Biochemist: The target is the glycine cleavage system H protein, with this sequence: MQSRHPQPRNRRAARSSTIRQERRKSTQVSDTPSELKYTKTHEWARLDDGTVVVGISDYAQDALGDVVFVELPVVGDDVKEGEEVAVVESVKAASDIYSPISGSISQVNELLDEQPELLNSDPYGEGWIFTISPTDSDDYEELLDSNGYDEFCSSEEHEN

The starting design is a 64-residue minibinder: MSEDEIIILRLRELAERLKDREEKENVLKIIIRNSVLWMKRVGRRGERRGRYYLELAREIYARV

Backbone model:
């Protein structure tokens, strides 16, 4: 049997804790799954059997802070690449979520109505936001891969 | 003044009196979420006041 430890996040928080669990929000490399596609506006996309699942990256949820509300799109609506389709409200700000491709909204994650914090705790899993039936499935292949997205995030952090 | 607005103001007073950071943050999250929901329910008529409460709660949260 293996015991699990809460993961102190990384660099500075990797210092030992003794009696109580030490949890430190620390600066660290964000998680960027290699099987996904990404946008420069920080959405991820996954092609699942002809539909595209969309959420926000780990980088984005960390920058947003605690999410308190998600305004979901309407199933059946047509959207264009780069169009505003959802809104995330956090303790810091409101942020638009943009469609990574053109198509129609096929599903929305209604769990986010009651549990918007899933965007923070599970951005690549239960924190998915909506799905798209693409107008042209080839558009998915034009999105950034994980390396391109990580490179973009690194360059953005150096711009002041 | 609506009951929702009264509740938001009471929660804000509570948040300002709380000394525990985590409790204060949790109350402020509730205020922010309810301000957004209130704006959606009242539409244009209440949007300016709802946005005011939302921005104020965010400013207070930033100082916690």
């Amino acid at each position: 049997m293996q015991s699990r430890h809460p993961q102190p996040r990384n660099r500075r928080a990797a210092r030992s804790s003794t009696i109580r669990q030490e949890r430190r929000k620390s600066t660290q490399v964000s998680d960027t799954p290699s099987e996904l596609k990404y946008t420069k506006t920080h959405e991820w996309a996954r092609l699942d059997d002809g539909t595209v699942v969309v959420g926000i990256s780990d980088y984005a949820q960390d920058a947003l802070g605690d999410v308190v509300f998600v305004e979901l799109p309407v199933v059946g609506d047509d959207v264009k690449e780069g169009e505003e389709v959802a809104v995330v409200e956090s303790v810091k700000a409101a942020s638009d979520i943009y469609s990574p491709i053109s198509g129609s909204i096929s599903q929305v994650n209604e769990l986010l109505d009651e549990q918007p914090e899933l965007l923070n705790s599970d951005p690549y899993g239960e924190g998915w936001i909506f799905t798209i039936s693409p107008t042209d499935s080839d558009d998915y292949e034009e999105l950034l891969d994980s390396n391109g997205y990580d490179e973009f995030c690194s360059s953005e952090e150096h711009e002041n | 003044m609506s009951e929702d607005e009264i509740i938001i103001l009471r929660l804000r007073e509570l948040a300002e009196r709380l000394k525990d950071r985590e409790e204060k943050e949790n109350v402020l999250k509730i205020i922010i979420r309810n301000s957004v929901l209130w704006m959606k329910r009242v539409g244009r008529r209440g949007e300016r006041r709802g946005r005011y409460y939302l921005e104020l709660a965010r400013e207070i949260y930033a100082r916690v």

Where do they meet?

Structural biologist: Binder helices 2 and 3 lie against target strands and loops, where hydrophobic V68, F69 and V91 sit among acidic D66, E71 and E89. The target's D113, E114 and P116 form a helical edge to the site. All structures here are computed, and each change in binding is a prediction about that variant's interface, with nothing measured.

Biochemist: What happens with R33W and R58H together?

Structural biologist: R33, on helix 2, rests on the target's V68 and hydrogen-bonds to the backbone of V68 and D113. R58, on helix 3, forms a salt bridge with target E89, hydrogen-bonds to the backbone of S90 and A93, and lies along V91, K92 and A93. The mutant is expected to be a weaker binder, so the start remains the incumbent, our best design so far. No reliable pose emerges. Probably the rings cannot reproduce arginine's reach and hydrogen bonding, though the two effects cannot be separated.

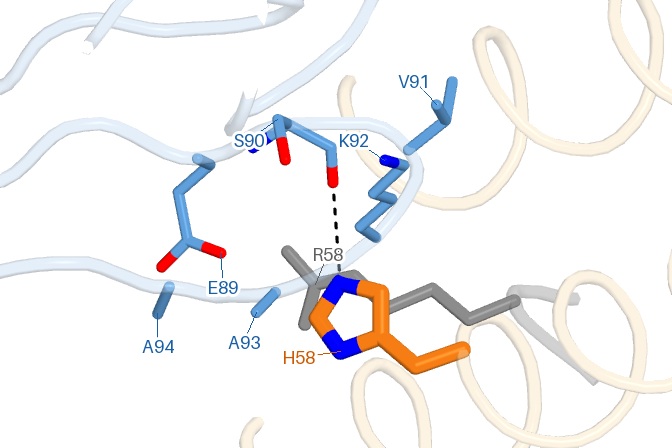
R58H beside target E89 and S90 through A94, with the old side chain gray, the new one orange and target residues blue. The close-ups each come from a single predicted structure, whose polar contacts are dashed; only those that persist from model to model count as bonds in the text.

Biochemist: And R12F?

Structural biologist: R12 is on helix 1 and has no steady contact with the target. This mutant is expected to be a much stronger binder and becomes the incumbent. F12 has no lasting target partner either, so direct contacts don't explain the gain. It might help the binder's own helices pack together.

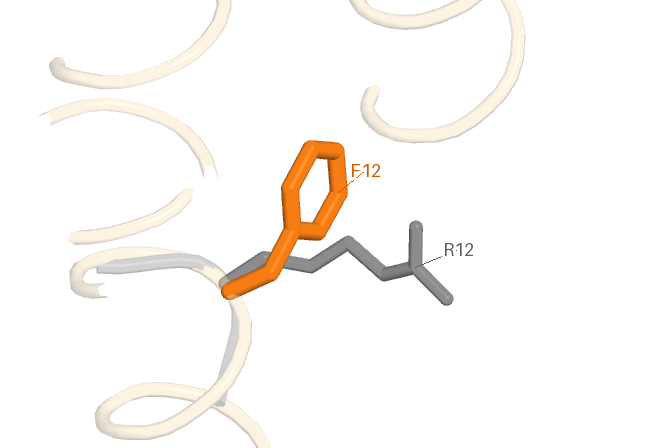
R12F with the two binders overlaid and no target residue near enough to draw.

Biochemist: With F12 in place, what does I32M do?

Structural biologist: In the incumbent, I32 on helix 2 touches the target's V68 and V91. The prediction is a stronger binder, so M32 is carried forward with F12. Methionine meets the same valines, and binder R33 gains a salt bridge to target E114. A longer, flexible side chain plausibly fits this hydrophobic patch more closely.

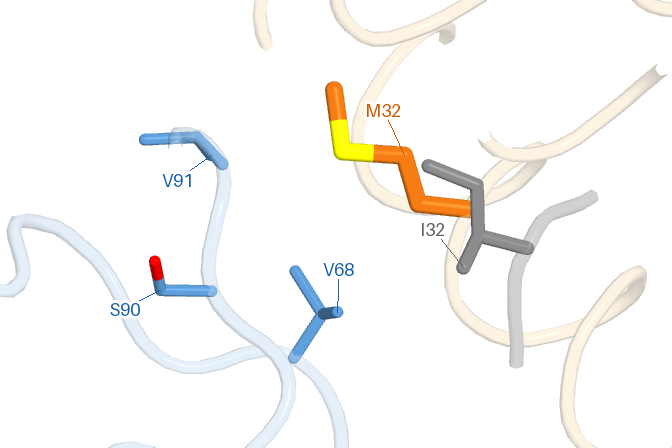
I32M with target V68, S90 and V91.

Biochemist: How about Y61E?

Structural biologist: Y61, on helix 3, leans against target V91. A much weaker binder is expected, and the mutant cannot be placed on the target with confidence. Glutamate likely removes cover from the valine while bringing negative charge toward an already acidic surface.

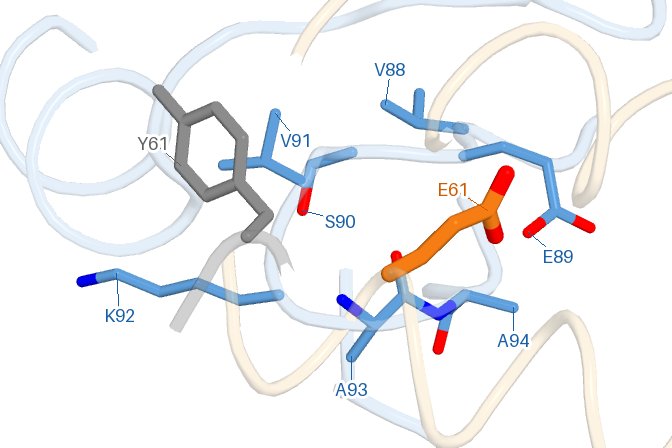
Y61E overlaid on the earlier pose, with target V88 through A94.

Biochemist: What about K29V with K40T?

Structural biologist: Both lysines are on helix 2. K29 makes a salt bridge with target D66 and also touches V68 and V91, while K40 makes one with target E71 and also lies against F69. This pair is expected to give a much weaker binder, with no dependable pose. Short, beta-branched residues probably lack the reach and suit a helix less well, but neither mutation can be blamed alone.

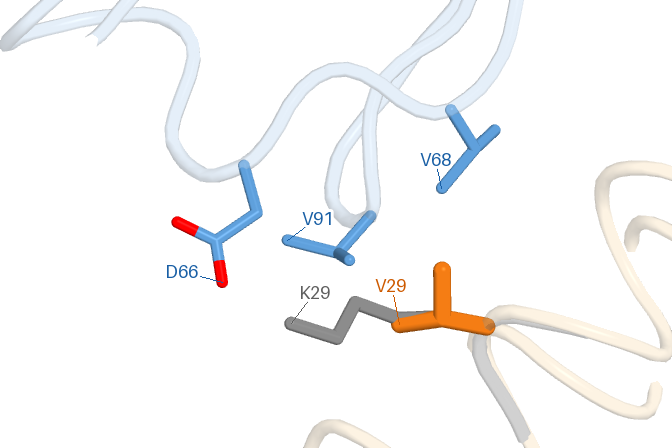
K29V overlaid on the earlier pose, with target D66, V68 and V91.

Biochemist: And K29I by itself?

Structural biologist: It replaces the lysine that spans the target's D66, V68 and V91. The mutant is expected to be a weaker binder, so K29 stays. Isoleucine touches all three but cannot form the salt bridge, which suggests that the charge matters. Elsewhere, binder R33 loses its bridge to target E114 and meets P116, and binder K40 no longer packs against target E71.

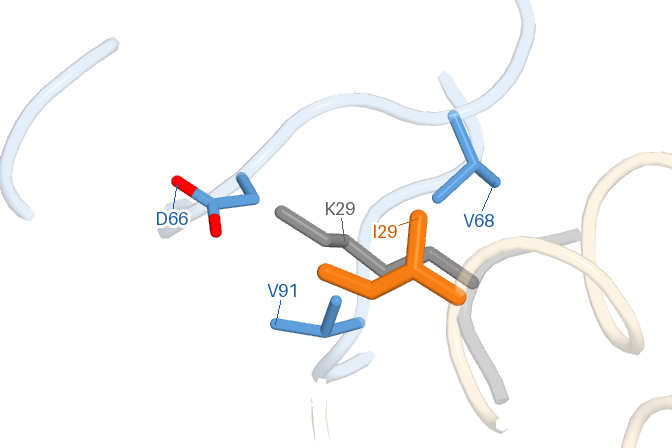
K29I with target D66, V68 and V91.

Biochemist: What does E55T do?

Structural biologist: E55 sits on helix 3 without a consistent target partner. Predicted binding is essentially unchanged, and the incumbent keeps E55. T55 makes no steady contact either. The bridge from binder R33 to target E114 disappears, which suggests that this particular pairing contributes little.

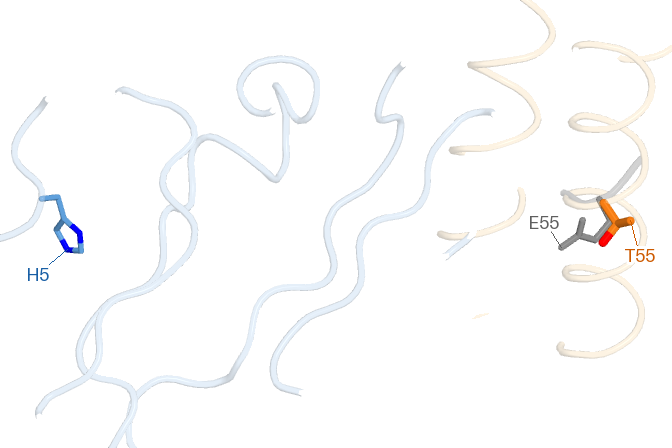
E55T with target H5.

Biochemist: How does R33M fare?

Structural biologist: In the incumbent, R33 hydrogen-bonds to the target backbone at V68 and D113 and pairs with E114. With methionine, the design is expected to be a weaker binder. M33 only grazes target V68. Its side chain cannot donate hydrogen bonds, so losing those backbone links is the likely cost.

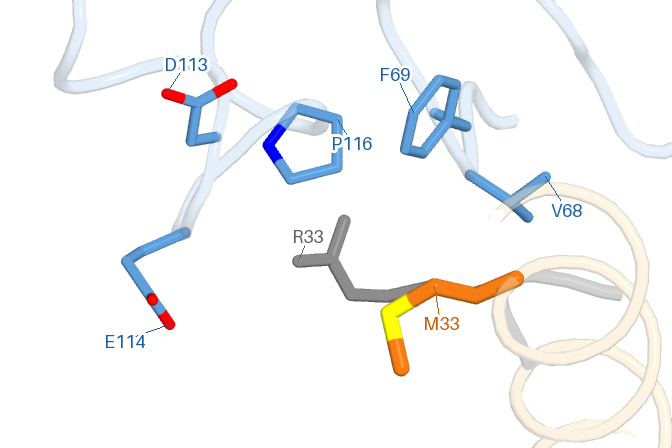
R33M with target V68, F69, D113, E114 and P116.

Biochemist: Suppose K40S is combined with R58V.

Structural biologist: K40 engages the target's F69 and E71, and R58 engages its stretch from E89 to A93. The expectation is a much weaker binder, whose position on the target is uncertain. Both replacements are short and uncharged, so presumably both salt bridges and much of the packing go. Their separate shares are unknown.

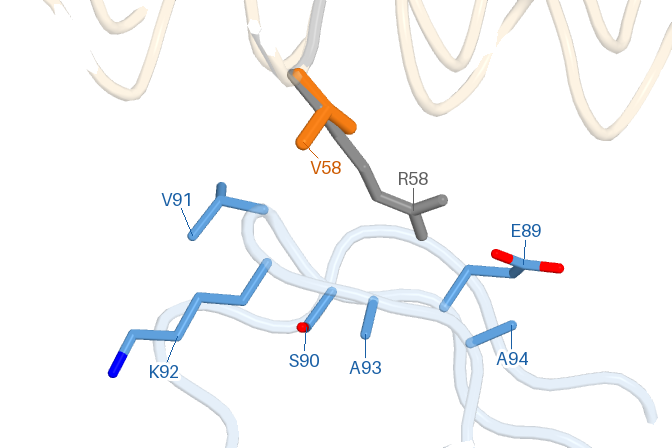
R58V overlaid on the earlier pose, with target E89 through A94.

Biochemist: What about M32V?

Structural biologist: M32 lies across target V68 and V91. Valine here is expected to make a much weaker binder. It still touches V68 but loses V91, while binder R33 settles against target V68 and gives up its bridge to E114. Valine seems too short to span the patch.

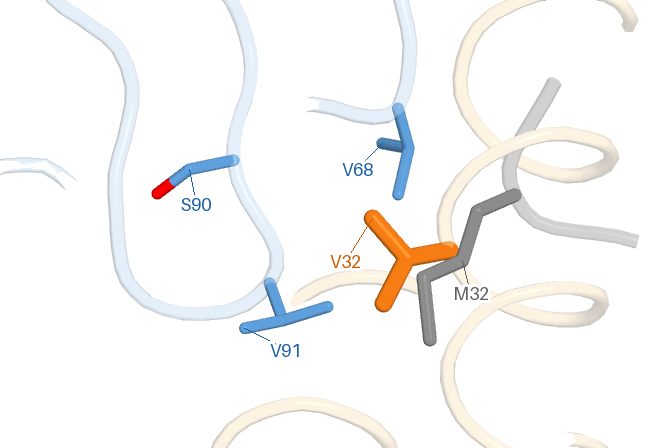
M32V with target V68, S90 and V91.

Biochemist: And R58S together with Y61W?

Structural biologist: Both original residues touch target V91, and R58 adds its bonds to target E89 and the nearby backbone. This mutant is expected to be a much weaker binder, and no trustworthy arrangement of the complex results. Serine probably cannot replace the arginine's network, and tryptophan may fit the loop poorly, but neither mutation is isolated here.

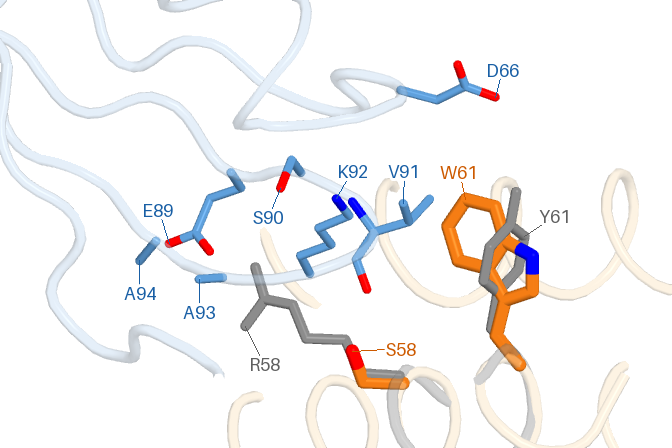
R58S and Y61W overlaid on the earlier pose, with target D66 and E89 through A94.

Biochemist: What happens with V36Y?

Structural biologist: V36, on helix 2, nestles against the target's F69 and E89. A much weaker binder is predicted. Tyrosine keeps both contacts and adds a hydrogen bond to target E71, but binder K40 loses its packing against target F69 and E71. The ring appears to crowd its neighbour one helical turn away, costing more than the new bond returns.

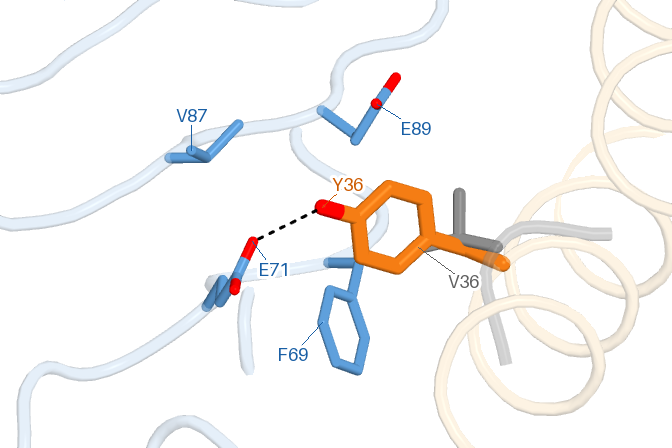
V36Y with target F69, E71, V87 and E89.

Biochemist: How about K40L with V42G?

Structural biologist: K40 lies against target F69 and E71, forming a salt bridge with the latter. V42, also on helix 2, has no regular contact with the target. The mutant is expected to be a stronger binder, and both mutations join F12 and M32 in the incumbent. L40 touches the same two target residues without the bridge, and G42 has no steady partner. Binder R33 now meets target F69 and loses its backbone bond to V68. Leucine may suit the aromatic ring better than lysine does, though the credit cannot be divided between the mutations.

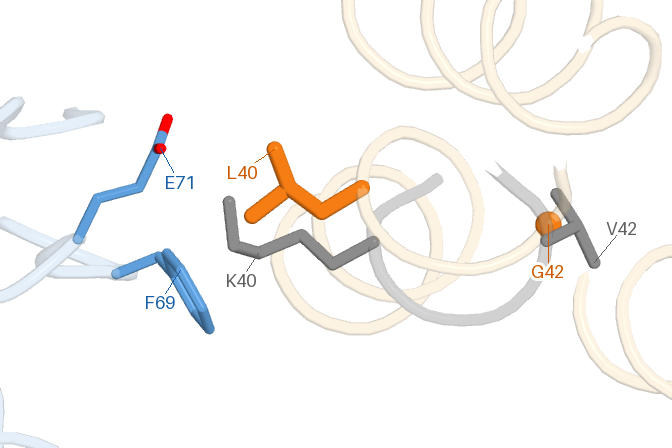
K40L and V42G with target F69 and E71.

Biochemist: On that background, what does V36F do?

Structural biologist: V36 still sits against target F69 and E89. Phenylalanine is expected to give a much weaker binder, and its contacts cannot be read because the pose is unreliable. Taken with V36Y, this suggests too little room for an aromatic ring, with or without a hydroxyl.

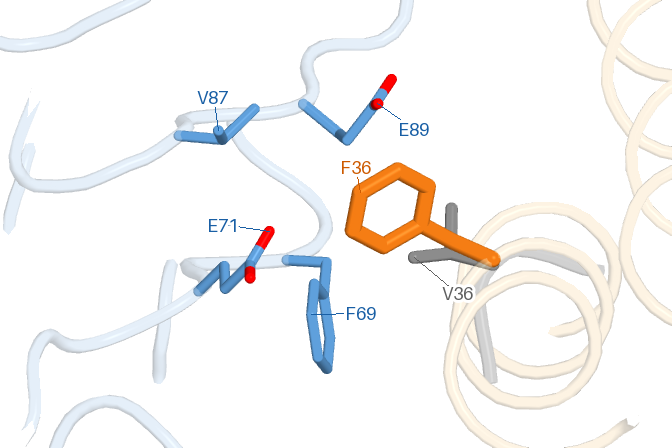
V36F with target F69, E71, V87 and E89.

Biochemist: And K29N with L54Y?

Structural biologist: K29 pairs with target D66 and touches V68 and V91, whereas L54, on helix 3, just brushes target E89. The prediction is a much weaker binder with no well-defined placement. Losing the lysine's contacts is a plausible cause, although this mutant cannot rule out a cost from the tyrosine.

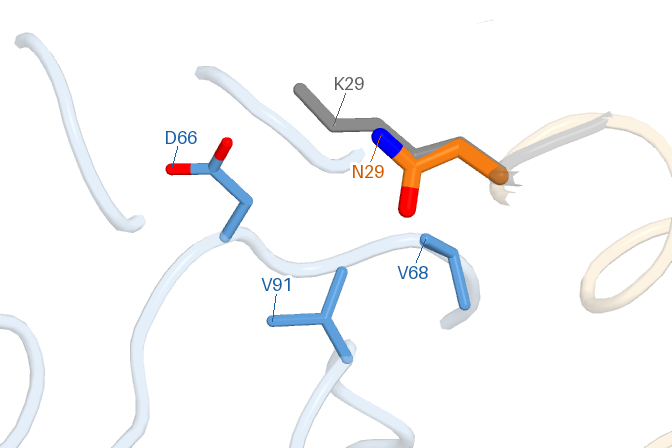
K29N from the double mutant overlaid on the earlier pose, with target D66, V68 and V91.

Biochemist: What does K29N do alone?

Structural biologist: The same contacts with target D66, V68 and V91 are at stake, with binder L54 retained. Again a much weaker binder is expected, without a credible pose. K29N is therefore enough for a large predicted loss, and the effect of L54Y stays unresolved. Asparagine lacks both lysine's charge and its long hydrocarbon stem. Isoleucine preserved the packing, which may explain its milder penalty in the earlier background.

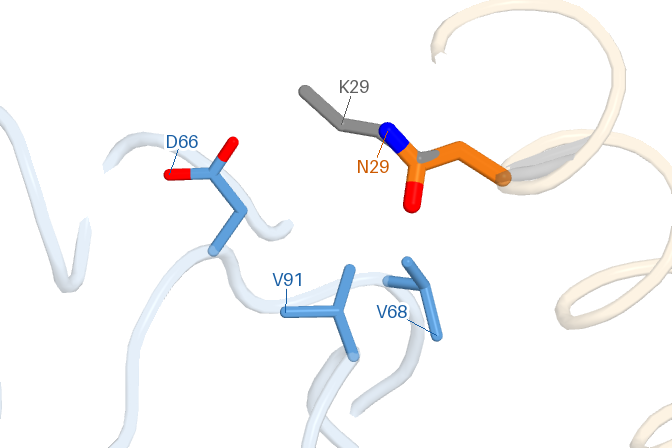
K29N overlaid on the earlier pose, with target D66, V68 and V91.

Biochemist: What about R33P and R58L?

Structural biologist: R33 now rests on target F69 and bonds to the backbone of D113, while R58 keeps its network along target E89 to A93. Together the mutations are expected to make a much weaker binder, and the complex has no convincing geometry. Proline may distort helix 2, and leucine offers none of arginine's polar bonds. Either or both could be responsible.

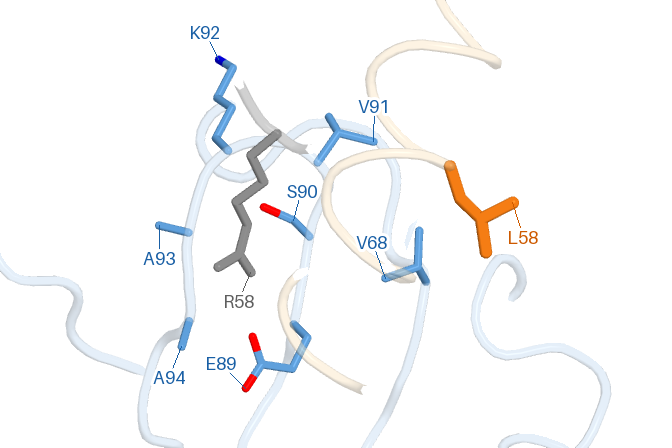
R58L overlaid on the earlier pose, with target V68 and E89 through A94.

Biochemist: And M32L?

Structural biologist: M32 covers the target's V68 and V91. The leucine mutant is expected to be a much weaker binder, so the incumbent stands. L32 touches both valines. Binder R33 regains its backbone bond to target V68 but leaves F69, and binder L40 loses contact with target E71. These shifts don't readily explain so large a drop. Perhaps a branched side chain seats the helix differently, which would fit methionine also being favored over isoleucine and valine.

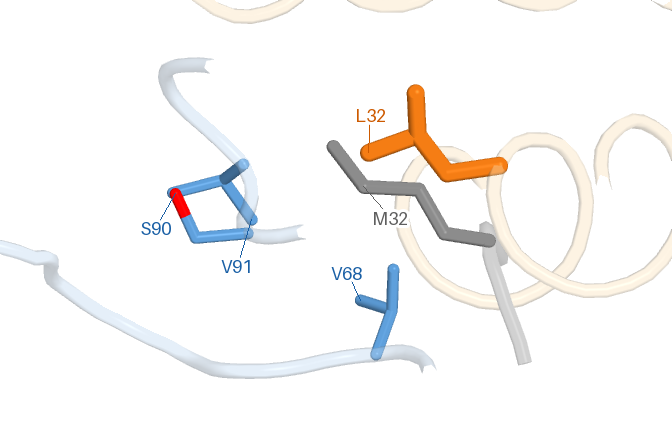
M32L with target V68, S90 and V91.

Biochemist: Which design comes out best overall?

Structural biologist: The one carrying R12F, I32M, K40L and V42G. It is expected to be a much stronger binder than the start, and its interface is predicted with confidence. Its sequence is: MSEDEIIILRLFELAERLKDREEKENVLKIIMRNSVLWMLRGGRRGERRGRYYLELAREIYARV

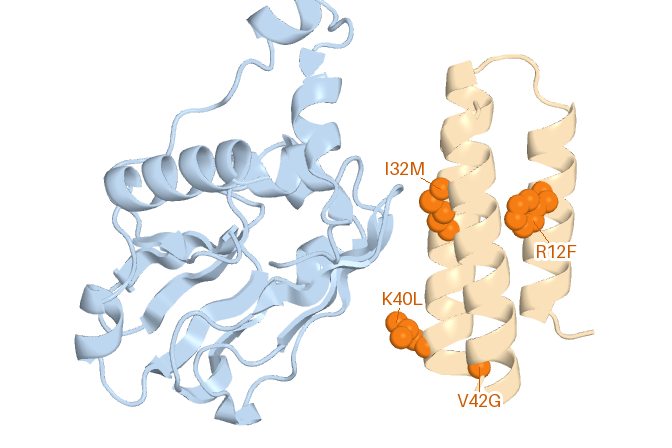
The whole final complex, with the target pale blue, the binder pale orange and side chains that differ from the start as orange spheres.

Biochemist: So what does this target want from a binder?

Structural biologist: The predictions favor closely fitted hydrophobic side chains flanked by long, positively charged ones. On binder helix 2, that means flexible M32 across target V68 and V91, compact V36 against target F69 and E89, and L37 and L40 on target F69. L37 is never varied, and L40 is favored only as tested alongside G42, but a salt bridge to target E71 appears dispensable. Away from the interface, phenylalanine is favored at binder position 12.

Binder K29 supplies both charge for target D66 and packing for the valines, and binder R33 reaches the target backbone at D113. On helix 3, aromatic Y61 covers target V91, while R58 ties target E89 to the backbone of S90 and A93, although the evidence for R58 comes only from double mutants.

The predictions argue against aromatic rings at binder position 36, branched side chains at 32, glutamate at 61, and uncharged replacements for K29, R33 or R58.